The target was proteasome assembly chaperone 4 from Glomeromycetes.

Target sequence: MPSEPTTPLCKVYNSTHLFINQKVLFQITTFEDSAFIWVGVAENEVLGNLAVAMPPISSRNNNNNIKASATTILTKDLTETSKQFGQKLATKFKKQFFVSFNLPSNADQMMFSFAEKKVISMINEIWIP

Starting minibinder sequence: SEEELLEKVFKLIDEIVAKYSKKNGPDPKLEKRIADYKEMLKKNPEELEAHYEALKELKEALD

Modelled complex:
């Protein structure tokens, strides 16, 4: 049976940033030990791609270089960007991430890099010690 | 002046793209985006100051 996250401690963070001629929308929804990352554009606010990444498991065994696992749940354009970024985030922050990258079909690699850096910047602001 | 600001913005765009392309190679999608962007800026000079600030932010984000 799937488990549901606790909803009363959900916080939503939004921002909009301009990449060249394209406004890019960012939403991060945080839960207790997880976050949902959505990136998209105003012309088509959809949940078209979705991946989940699980934090590395630290056990009593002293094997500390376990990378996060990730799997694609939904994809409309056959890219693996959401999965790859989710794995990076879960490895770096040691939390569960749901990642949905929904950039337009004309997105260049620079736009993807910009979006990734903005997401990391937002997460660092949210989880400042 | 408006013409001076446009030159300043275009120079910054070219600087950002050149730096990125030197590191990552040419990208036809980016080249088309830049061309379209420059045409839009020529037609909308009242927006130049806002775009100049956004481009400075972009440059910092990609350094």
């Amino acid at each position: 049976m799937p488990s549901e996250p606790t909803t009363p401690l959900c916080k939503v963070y939004n921002s909009t940033h301009l990449f060249i001629n394209q406004k890019v929308l960012f939403q991060i929804t945080t839960f207790e030990d997880s976050a949902f990352i959505w990136v998209g554009v105003a012309e088509n606010e959809v949940l078209g791609n979705l991946a989940v990444a699980m934090p590395p498991i630290s056990s009593r065994n002293n094997n500390n270089n376990i990378k996060a696992s990730a799997t694609t749940i939904l994809t409309k354009d056959l890219t693996e960007t959401s999965k790859q970024f989710g794995q990076k985030l879960a490895t770096k922050f040691k939390k569960q991430f749901f990642v949905s990258f929904n950039l337009p079909s004309n997105a260049d690699q620079m736009m993807f890099s910009f979006a990734e850096k903005k997401v990391i910047s937002m997460i660092n602001e949210i989880w400042i010690p | 002046s408006e013409e001076e600001l446009l030159e300043k913005v275009f120079k910054l765009i070219d600087e950002i793209v050149a730096k990125y392309s030197k590191k990552n190679g040419p990208d036809p999608k980016l080249e088309k985006r830049i061309a379209d962007y420059k045409e839009m800026l020529k037609k909308n000079p009242e927006e130049l100051e806002a775009h100049y600030e956004a481009l400075k932010e972009l440059k910092e984000a990609l350094d």

Every structure and every effect on binding described here came from computation rather than experiment.

The first trial made the mutation Arg33→Ala in the binder's second helix. The arginine had lain against the target's Phe19, Ile20 and Asn21, with hydrogen bonds to Asn21 and the backbone of Asn106 and a salt bridge to Asp108. After the mutation, the interface was predicted to be far less stable, and the starting design remained the incumbent, the best so far. The variant could not be placed on the target with confidence. Arginine had probably tied two target loops together, which a methyl group has neither the reach nor the polarity to do.

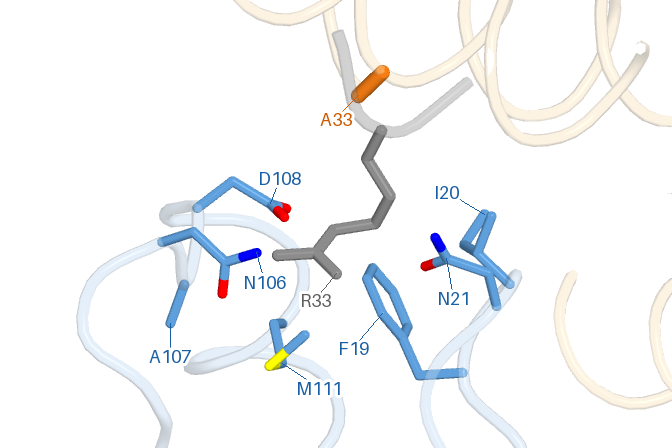
Arg33→Ala laid onto the earlier pose, with the old side chain in gray, the new one in orange and target residues, including Phe19, Asn21 and Asp108, in blue. The close-ups each come from a single predicted structure, whose polar contacts are dashed; the text follows the consensus of the predictions, so the two can differ.

Trial 2 introduced Asp36→Pro in the same helix, where the aspartate had only grazed the target's Asn21. This binder was predicted to underperform the incumbent, and no reliable binding arrangement emerged. With so little contact to lose, the likelier cause lay in the backbone, since proline lacks the amide hydrogen that a helix uses and tends to bend it.

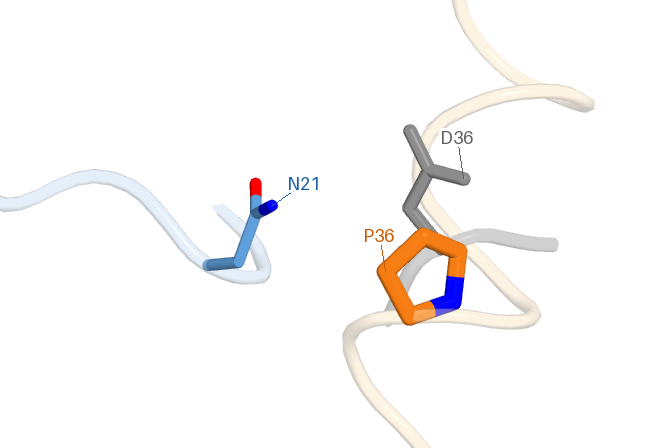
Asp36→Pro beside the target's Asn21.

In trial 3, Leu30→Lys replaced a second-helix residue that had rested on the target's Asp108 and Met110. Compared with the incumbent, the mutation was predicted to reduce affinity sharply, and it left the binder's position uncertain. Although lysine could in principle pair with Asp108, its charged tip was presumably a poor substitute for a compact hydrocarbon beside the methionine.

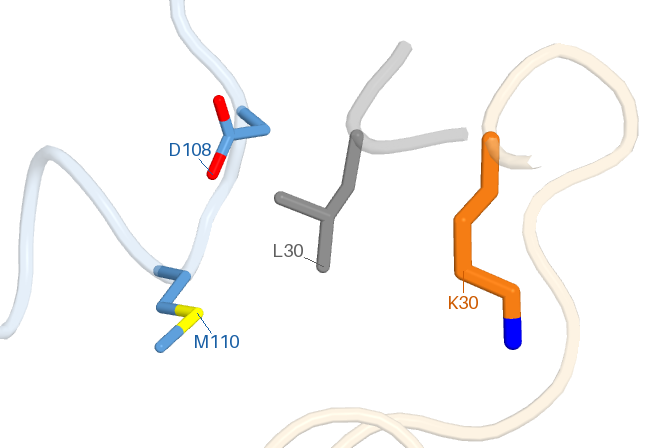
Leu30→Lys superimposed on the earlier pose, with the target's Asp108 and Met110.

Trial 4 tested His51→Arg in the third helix, where the histidine had made only glancing contact with the target's Leu18 and Ile20. The computed verdict was a much improved binder, which became the incumbent. Arg51 packed against Leu18, suggesting that its longer, flexible chain reached a surface that the histidine ring had scarcely met. That modest contact hardly accounted for the size of the gain.

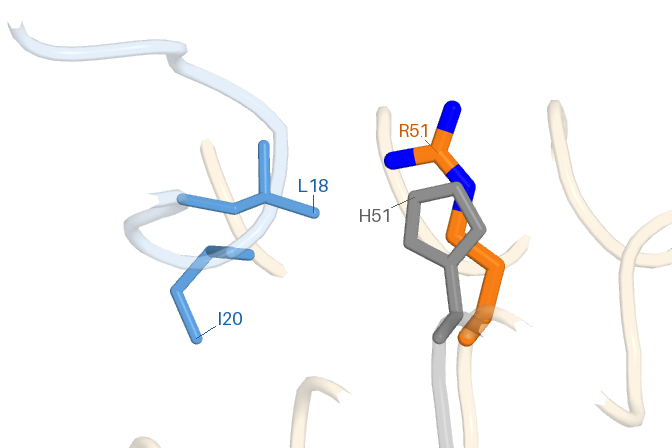
His51→Arg with the target's Leu18 and Ile20.

Trial 5 combined Arg33→Gln, Tyr37→His and Leu62→Arg. Arg33 had bridged the two target loops, and Tyr37 had lain against the target's Ile20 and Asn21. Leu62 had touched the target's Met110 and Phe114 while its backbone hydrogen-bonded to Lys117. Introduced into the incumbent, the three mutations produced a large loss in predicted binding, with no dependable model of the complex. Removing the salt bridge, shrinking an aromatic ring and placing a charge against hydrophobic residues could each have contributed.

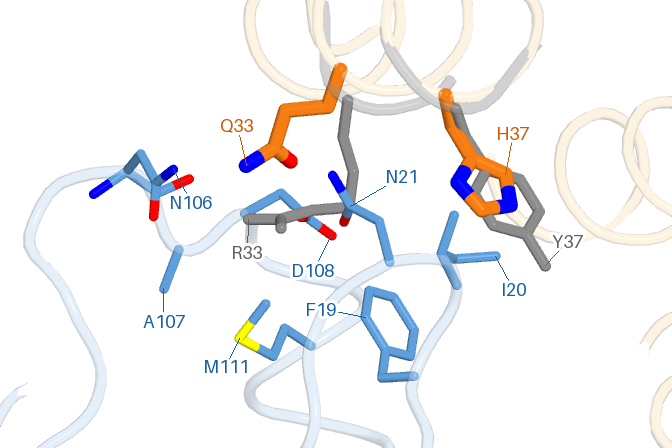
Arg33→Gln and Tyr37→His laid onto the earlier pose, with target residues including Ile20, Asn21 and Asp108.

Trial 6 brought together Asp27→Glu, Arg33→Asn and Ala54→Gly. Besides the bridging arginine, it altered a loop aspartate that had hydrogen-bonded to the backbone of the target's Gln109, near the like-charged Asp108, and an alanine that had brushed the target's Leu18. The resulting interface was expected to be far less stable, and its geometry was unresolved. Losing Arg33 was a plausible cause given the first trial, though a longer acid or a helix-loosening glycine might have added to the cost.

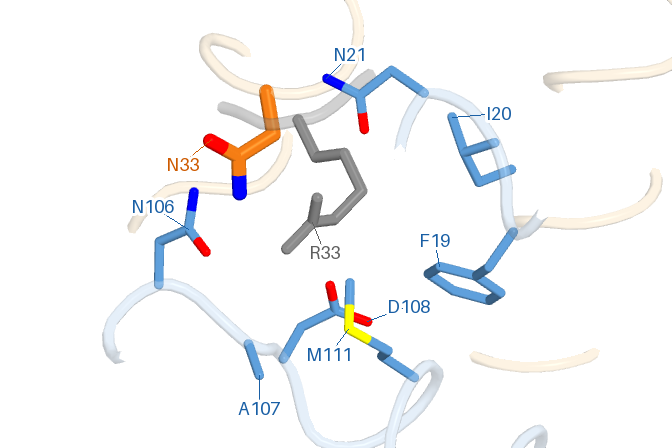
Arg33→Asn superimposed on the earlier pose, with target residues including Asn21, Asn106 and Asp108.

Trial 7 made Tyr20→Arg in the binder's first helix. The tyrosine had packed against the target's Met110 and hydrogen-bonded to its backbone. In predicted binding, the variant fell far short of the incumbent, and it found no convincing position on the target. Arginine can also donate hydrogen bonds, so the missing feature was probably the uncharged aromatic ring against the methionine.

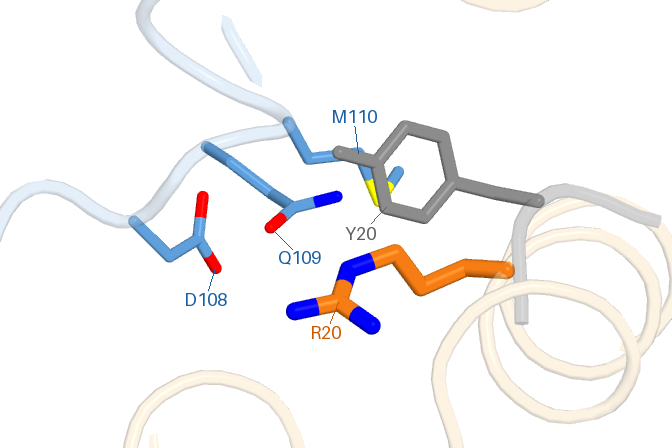
Tyr20→Arg with the target's Asp108, Gln109 and Met110.

Trial 8 returned, with Leu30→Asp, to the leucine lying on the target's Asp108 and Met110. Relative to the incumbent, the mutation was predicted to reduce affinity greatly, and the binder could not be reliably located. Repulsion from Asp108 may have played a part, but since both charges had now fared badly here, lost hydrophobic packing was the simpler explanation.

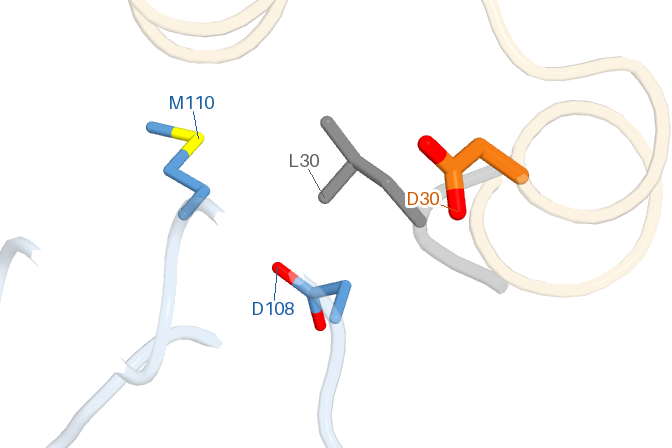
Leu30→Asp laid onto the earlier pose, with the target's Asp108 and Met110.

Trial 9 examined Ala61→Ile near the end of the third helix, where the alanine had touched the target's Phe114. The prediction was of an improved binder, and Ile61 joined Arg51 in the incumbent. Isoleucine kept the Phe114 contact and also reached the target's His17 and Lys118. Elsewhere, the binder's Tyr20 gained packing against the target's Gln109, while Leu62 lost touch with the target's Met110. The larger hydrophobic side chain seemed to fill space that alanine had left open.

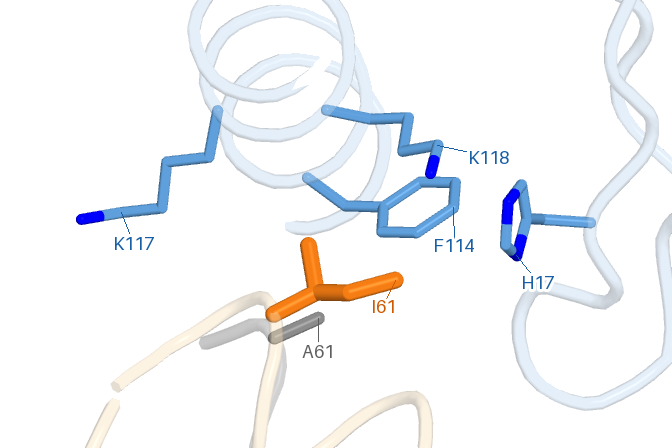
Ala61→Ile among the target's His17, Phe114, Lys117 and Lys118.

In trial 10, Pro26→Lys changed a binder loop residue that had no lasting contact with the target. Placed in the incumbent, it produced essentially no net change in predicted binding and was not kept. The lysine did not engage the target either, and although the binder's Leu62 regained the target's Met110, that brought no evident advantage.

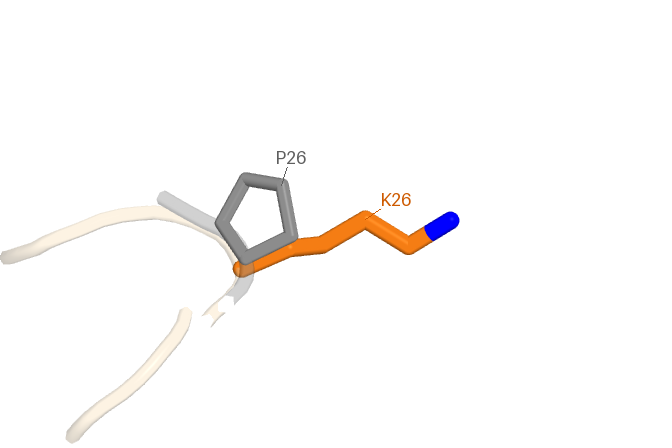
Pro26→Lys, with no target residue near enough to be drawn.

Trial 11 combined Phe10→Met, Tyr20→Phe and Ala50→Glu. Of the old residues only Tyr20 had consistently met the target, packing against Gln109 and Met110 and hydrogen-bonding to the latter's backbone. The interface after these mutations was predicted to be more stable, and all three passed into the incumbent.

Phe20 gave up the hydrogen bond but kept the packing and extended it to the target's Ser113, whereas Met10 and Glu50 formed no persistent contacts. Elsewhere, the binder's Ile16 and Leu62 came against the target's Met110, and Glu57 formed a salt bridge with the target's Lys118. The binder's Arg51 and Ile61 lost their packing on the target's Leu18 and His17, respectively. Together with trial 7, this suggested that the ring at position 20 mattered more than its hydroxyl, although the gain could not be assigned to any one mutation.

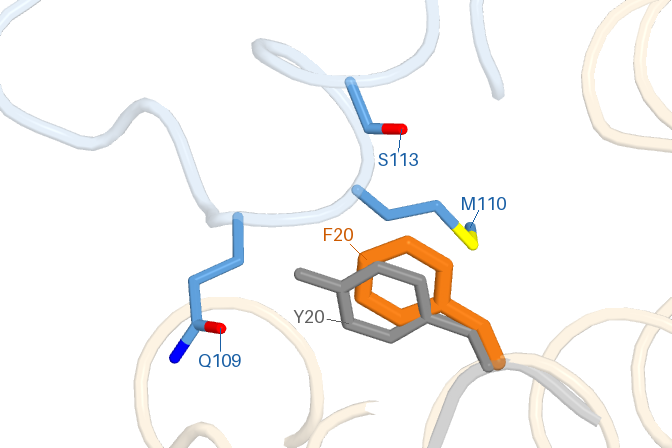
Tyr20→Phe with the target's Gln109, Met110 and Ser113.

Trial 12 made Lys22→Ala at a first-helix position with no regular partner on the target. The binder was predicted roughly to match the incumbent, which stayed in place. Alanine likewise found no partner, and the lysine's charge appeared dispensable.

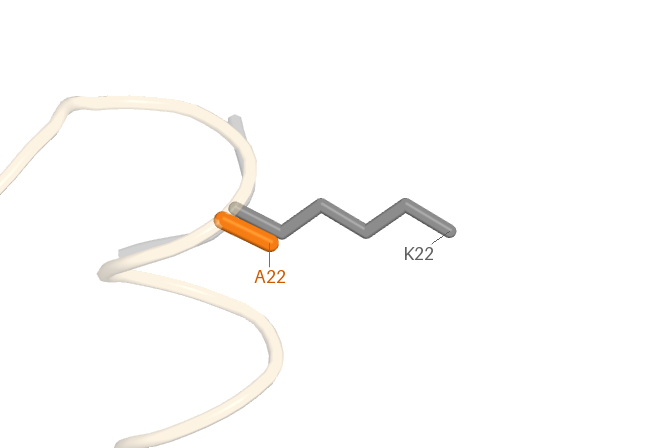
Lys22→Ala, with no target residue within drawing range.

Trial 13 introduced Ala18→Ser, also in the binder's first helix and outside the contact surface. Compared with the incumbent, it was predicted to leave affinity about the same, and it was not adopted. The added hydroxyl evidently had nothing on the target to hold.

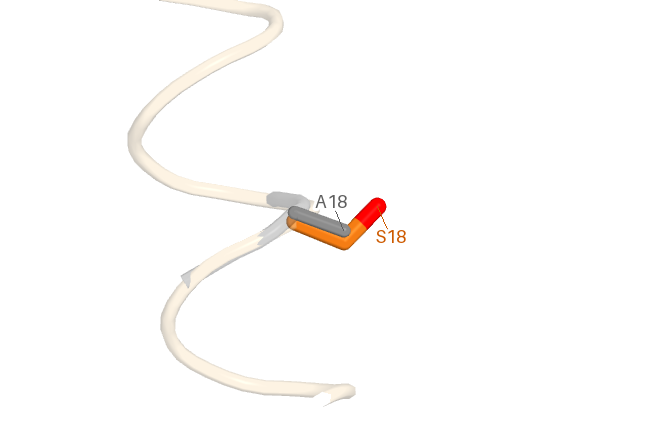
Ala18→Ser, with no target residue close enough to appear.

Trial 14 repeated Ala18→Ser alongside Glu2→Arg and Lys59→Arg. None of the original residues had maintained contact with the target. The computed verdict was an approximately equivalent binder, so the incumbent stood. The replacements also stayed out of the interface, which probably explained why even a charge reversal was tolerated.

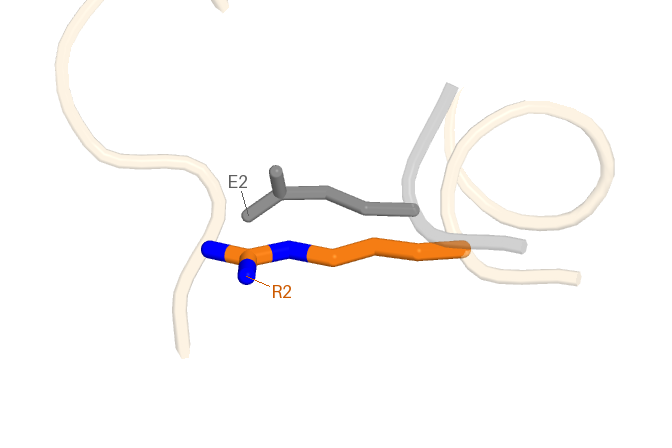
Glu2→Arg, with no target residue near enough to show.

In trial 15, Glu39→Lys reversed a charge on the second helix, at a residue without sustained target contact. Introduced into the incumbent, it made no appreciable difference to modelled binding and was set aside. Lysine gained no contact, suggesting that even this closely engaged helix could accept change away from its binding face.

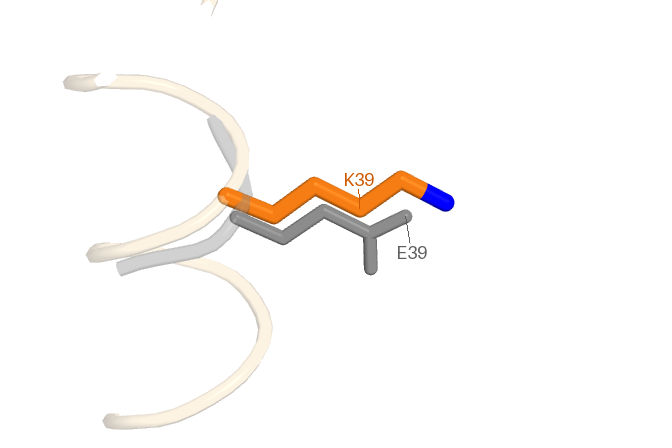
Glu39→Lys, with the target too distant for any residue to be drawn.

Trial 16 tested Leu58→Tyr in the third helix, where the leucine had nestled against the target's Phe19, Ile20 and Phe114. The mutated interface was predicted to be far less stable. Yet tyrosine retained those contacts, added the target's Leu18 and hydrogen-bonded to the backbone of Leu18, Phe19 and Ile20. The binder's Arg51 also gained a hydrogen bond to the target's Ile20 backbone, while Glu57 lost its packing and hydrogen bond with the target's His17. The contacts alone did not explain so large a loss. Possibly the bulky ring and its polar hydroxyl cost more to accommodate than the new bonds repaid.

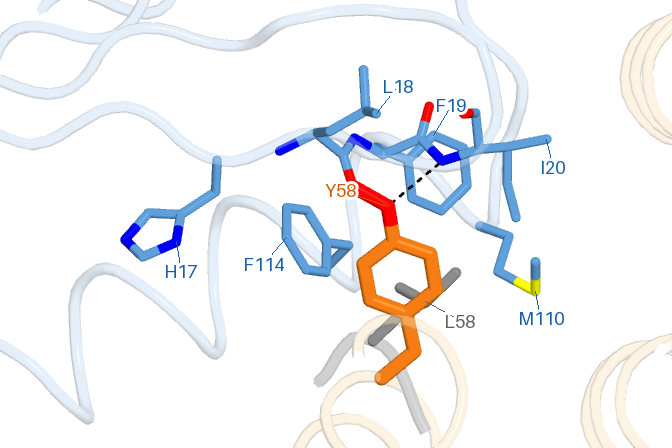
Leu58→Tyr among target residues including Leu18, Phe19, Ile20 and Phe114.

Trial 17 made Glu3→Ser near the binder's amino terminus, where the glutamate had no enduring hold on the target. The variant was about level with the incumbent in predicted binding and was not carried forward. Serine was similarly unengaged, so the position seemed to contribute little to recognition.

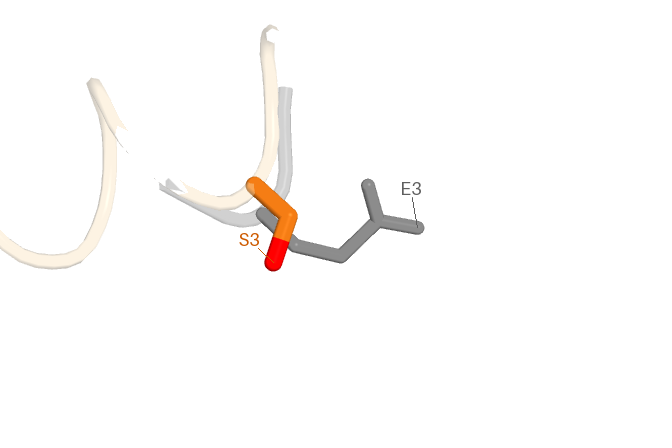
Glu3→Ser, with no target residue close enough to include.

Trial 18 introduced Tyr37→Ile, replacing the second-helix ring that had rested on the target's Ile20 and Asn21. Against the incumbent, the mutation was predicted to reduce affinity steeply. Isoleucine still touched both residues, but the binder's Arg33, one helical turn away, lost its packing on the target's Phe19 and Ile20 and its hydrogen bond to Asn21. The tyrosine had probably helped to position the arginine, a service that the shorter, branched side chain did not provide.

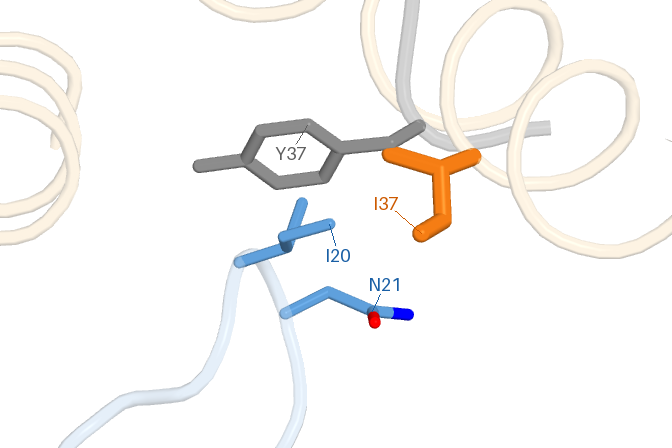
Tyr37→Ile with the target's Ile20 and Asn21.

Trial 19 examined Glu57→Arg in the third helix. The glutamate had packed against and hydrogen-bonded to the target's His17, and had formed a salt bridge with Lys118. The prediction was of a severely impaired binder, and the incumbent was retained. The binder shifted on the target, with Arg57 hydrogen-bonding instead to the target's Ser34 and Arg33 losing its bond to the target's Asn21. A positive charge facing Lys118 had likely turned attraction into repulsion and unsettled the wider interface.

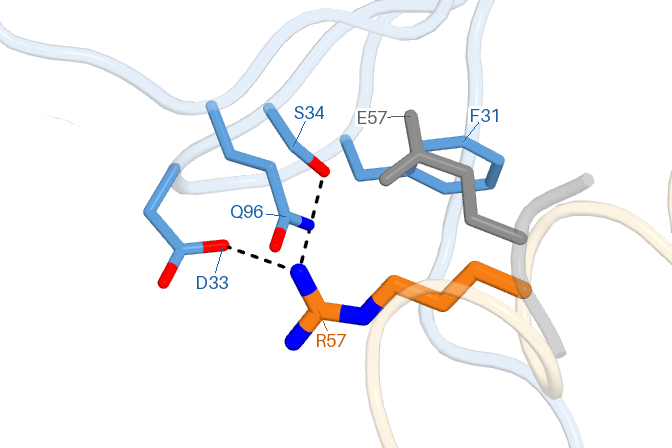
Glu57→Arg with the old binder laid onto the new pose, beside the target's Phe31, Asp33, Ser34 and Gln96.

The best design overall was therefore the incumbent established in trial 11, carrying Phe10→Met, Tyr20→Phe, Ala50→Glu, His51→Arg and Ala61→Ile. Its predicted binding was far better than that of the starting design, and its interface was modelled with confidence.

Final sequence: SEEELLEKVMKLIDEIVAKFSKKNGPDPKLEKRIADYKEMLKKNPEELEERYEALKELKEILD

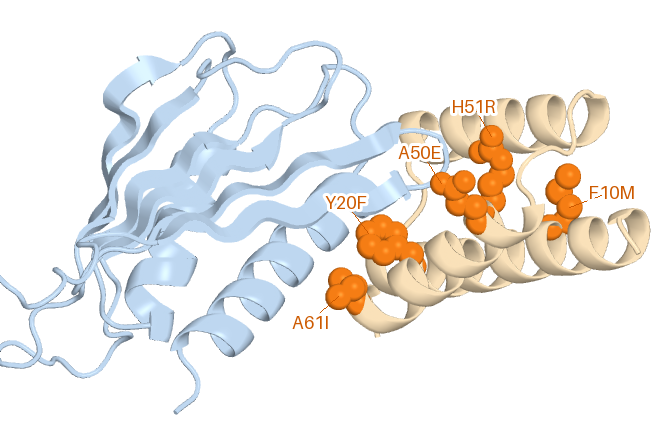
The whole final complex, with the target in pale blue, the binder in pale orange and the side chains that differ from the start as orange spheres.

Taken together, the predictions favored a binder that covered the target's Phe19, Ile20, Met110 and Phe114 with well-fitted hydrophobic side chains. On the binder, this meant an aromatic ring at position 20, leucines at 30 and 58, and isoleucine in preference to alanine at 61, with further packing from Ile16, Ile34, Ala54 and Leu62. They also favored two charged anchors on the binder: Arg33, apparently supported by Tyr37, spanning the target loops that carry Asn21 and Asp108, and Glu57, facing the target's His17 and Lys118. The binder's Asp27 and Lys29 added hydrogen bonds to the target's backbone, though neither was tested alone. Arginine was strongly preferred to histidine at binder position 51, for reasons that the final contacts left unclear.

The predictions disfavored shortening the binder's Arg33, putting a charge at position 30 or arginine at 20 or 57, replacing the ring at 37 with isoleucine, enlarging Leu58 to tyrosine, and interrupting the second helix with proline. Mutations confined to positions outside the interface made little difference, while within it the predictions favored keeping the hydrophobic fit and both anchors intact over simply adding contacts.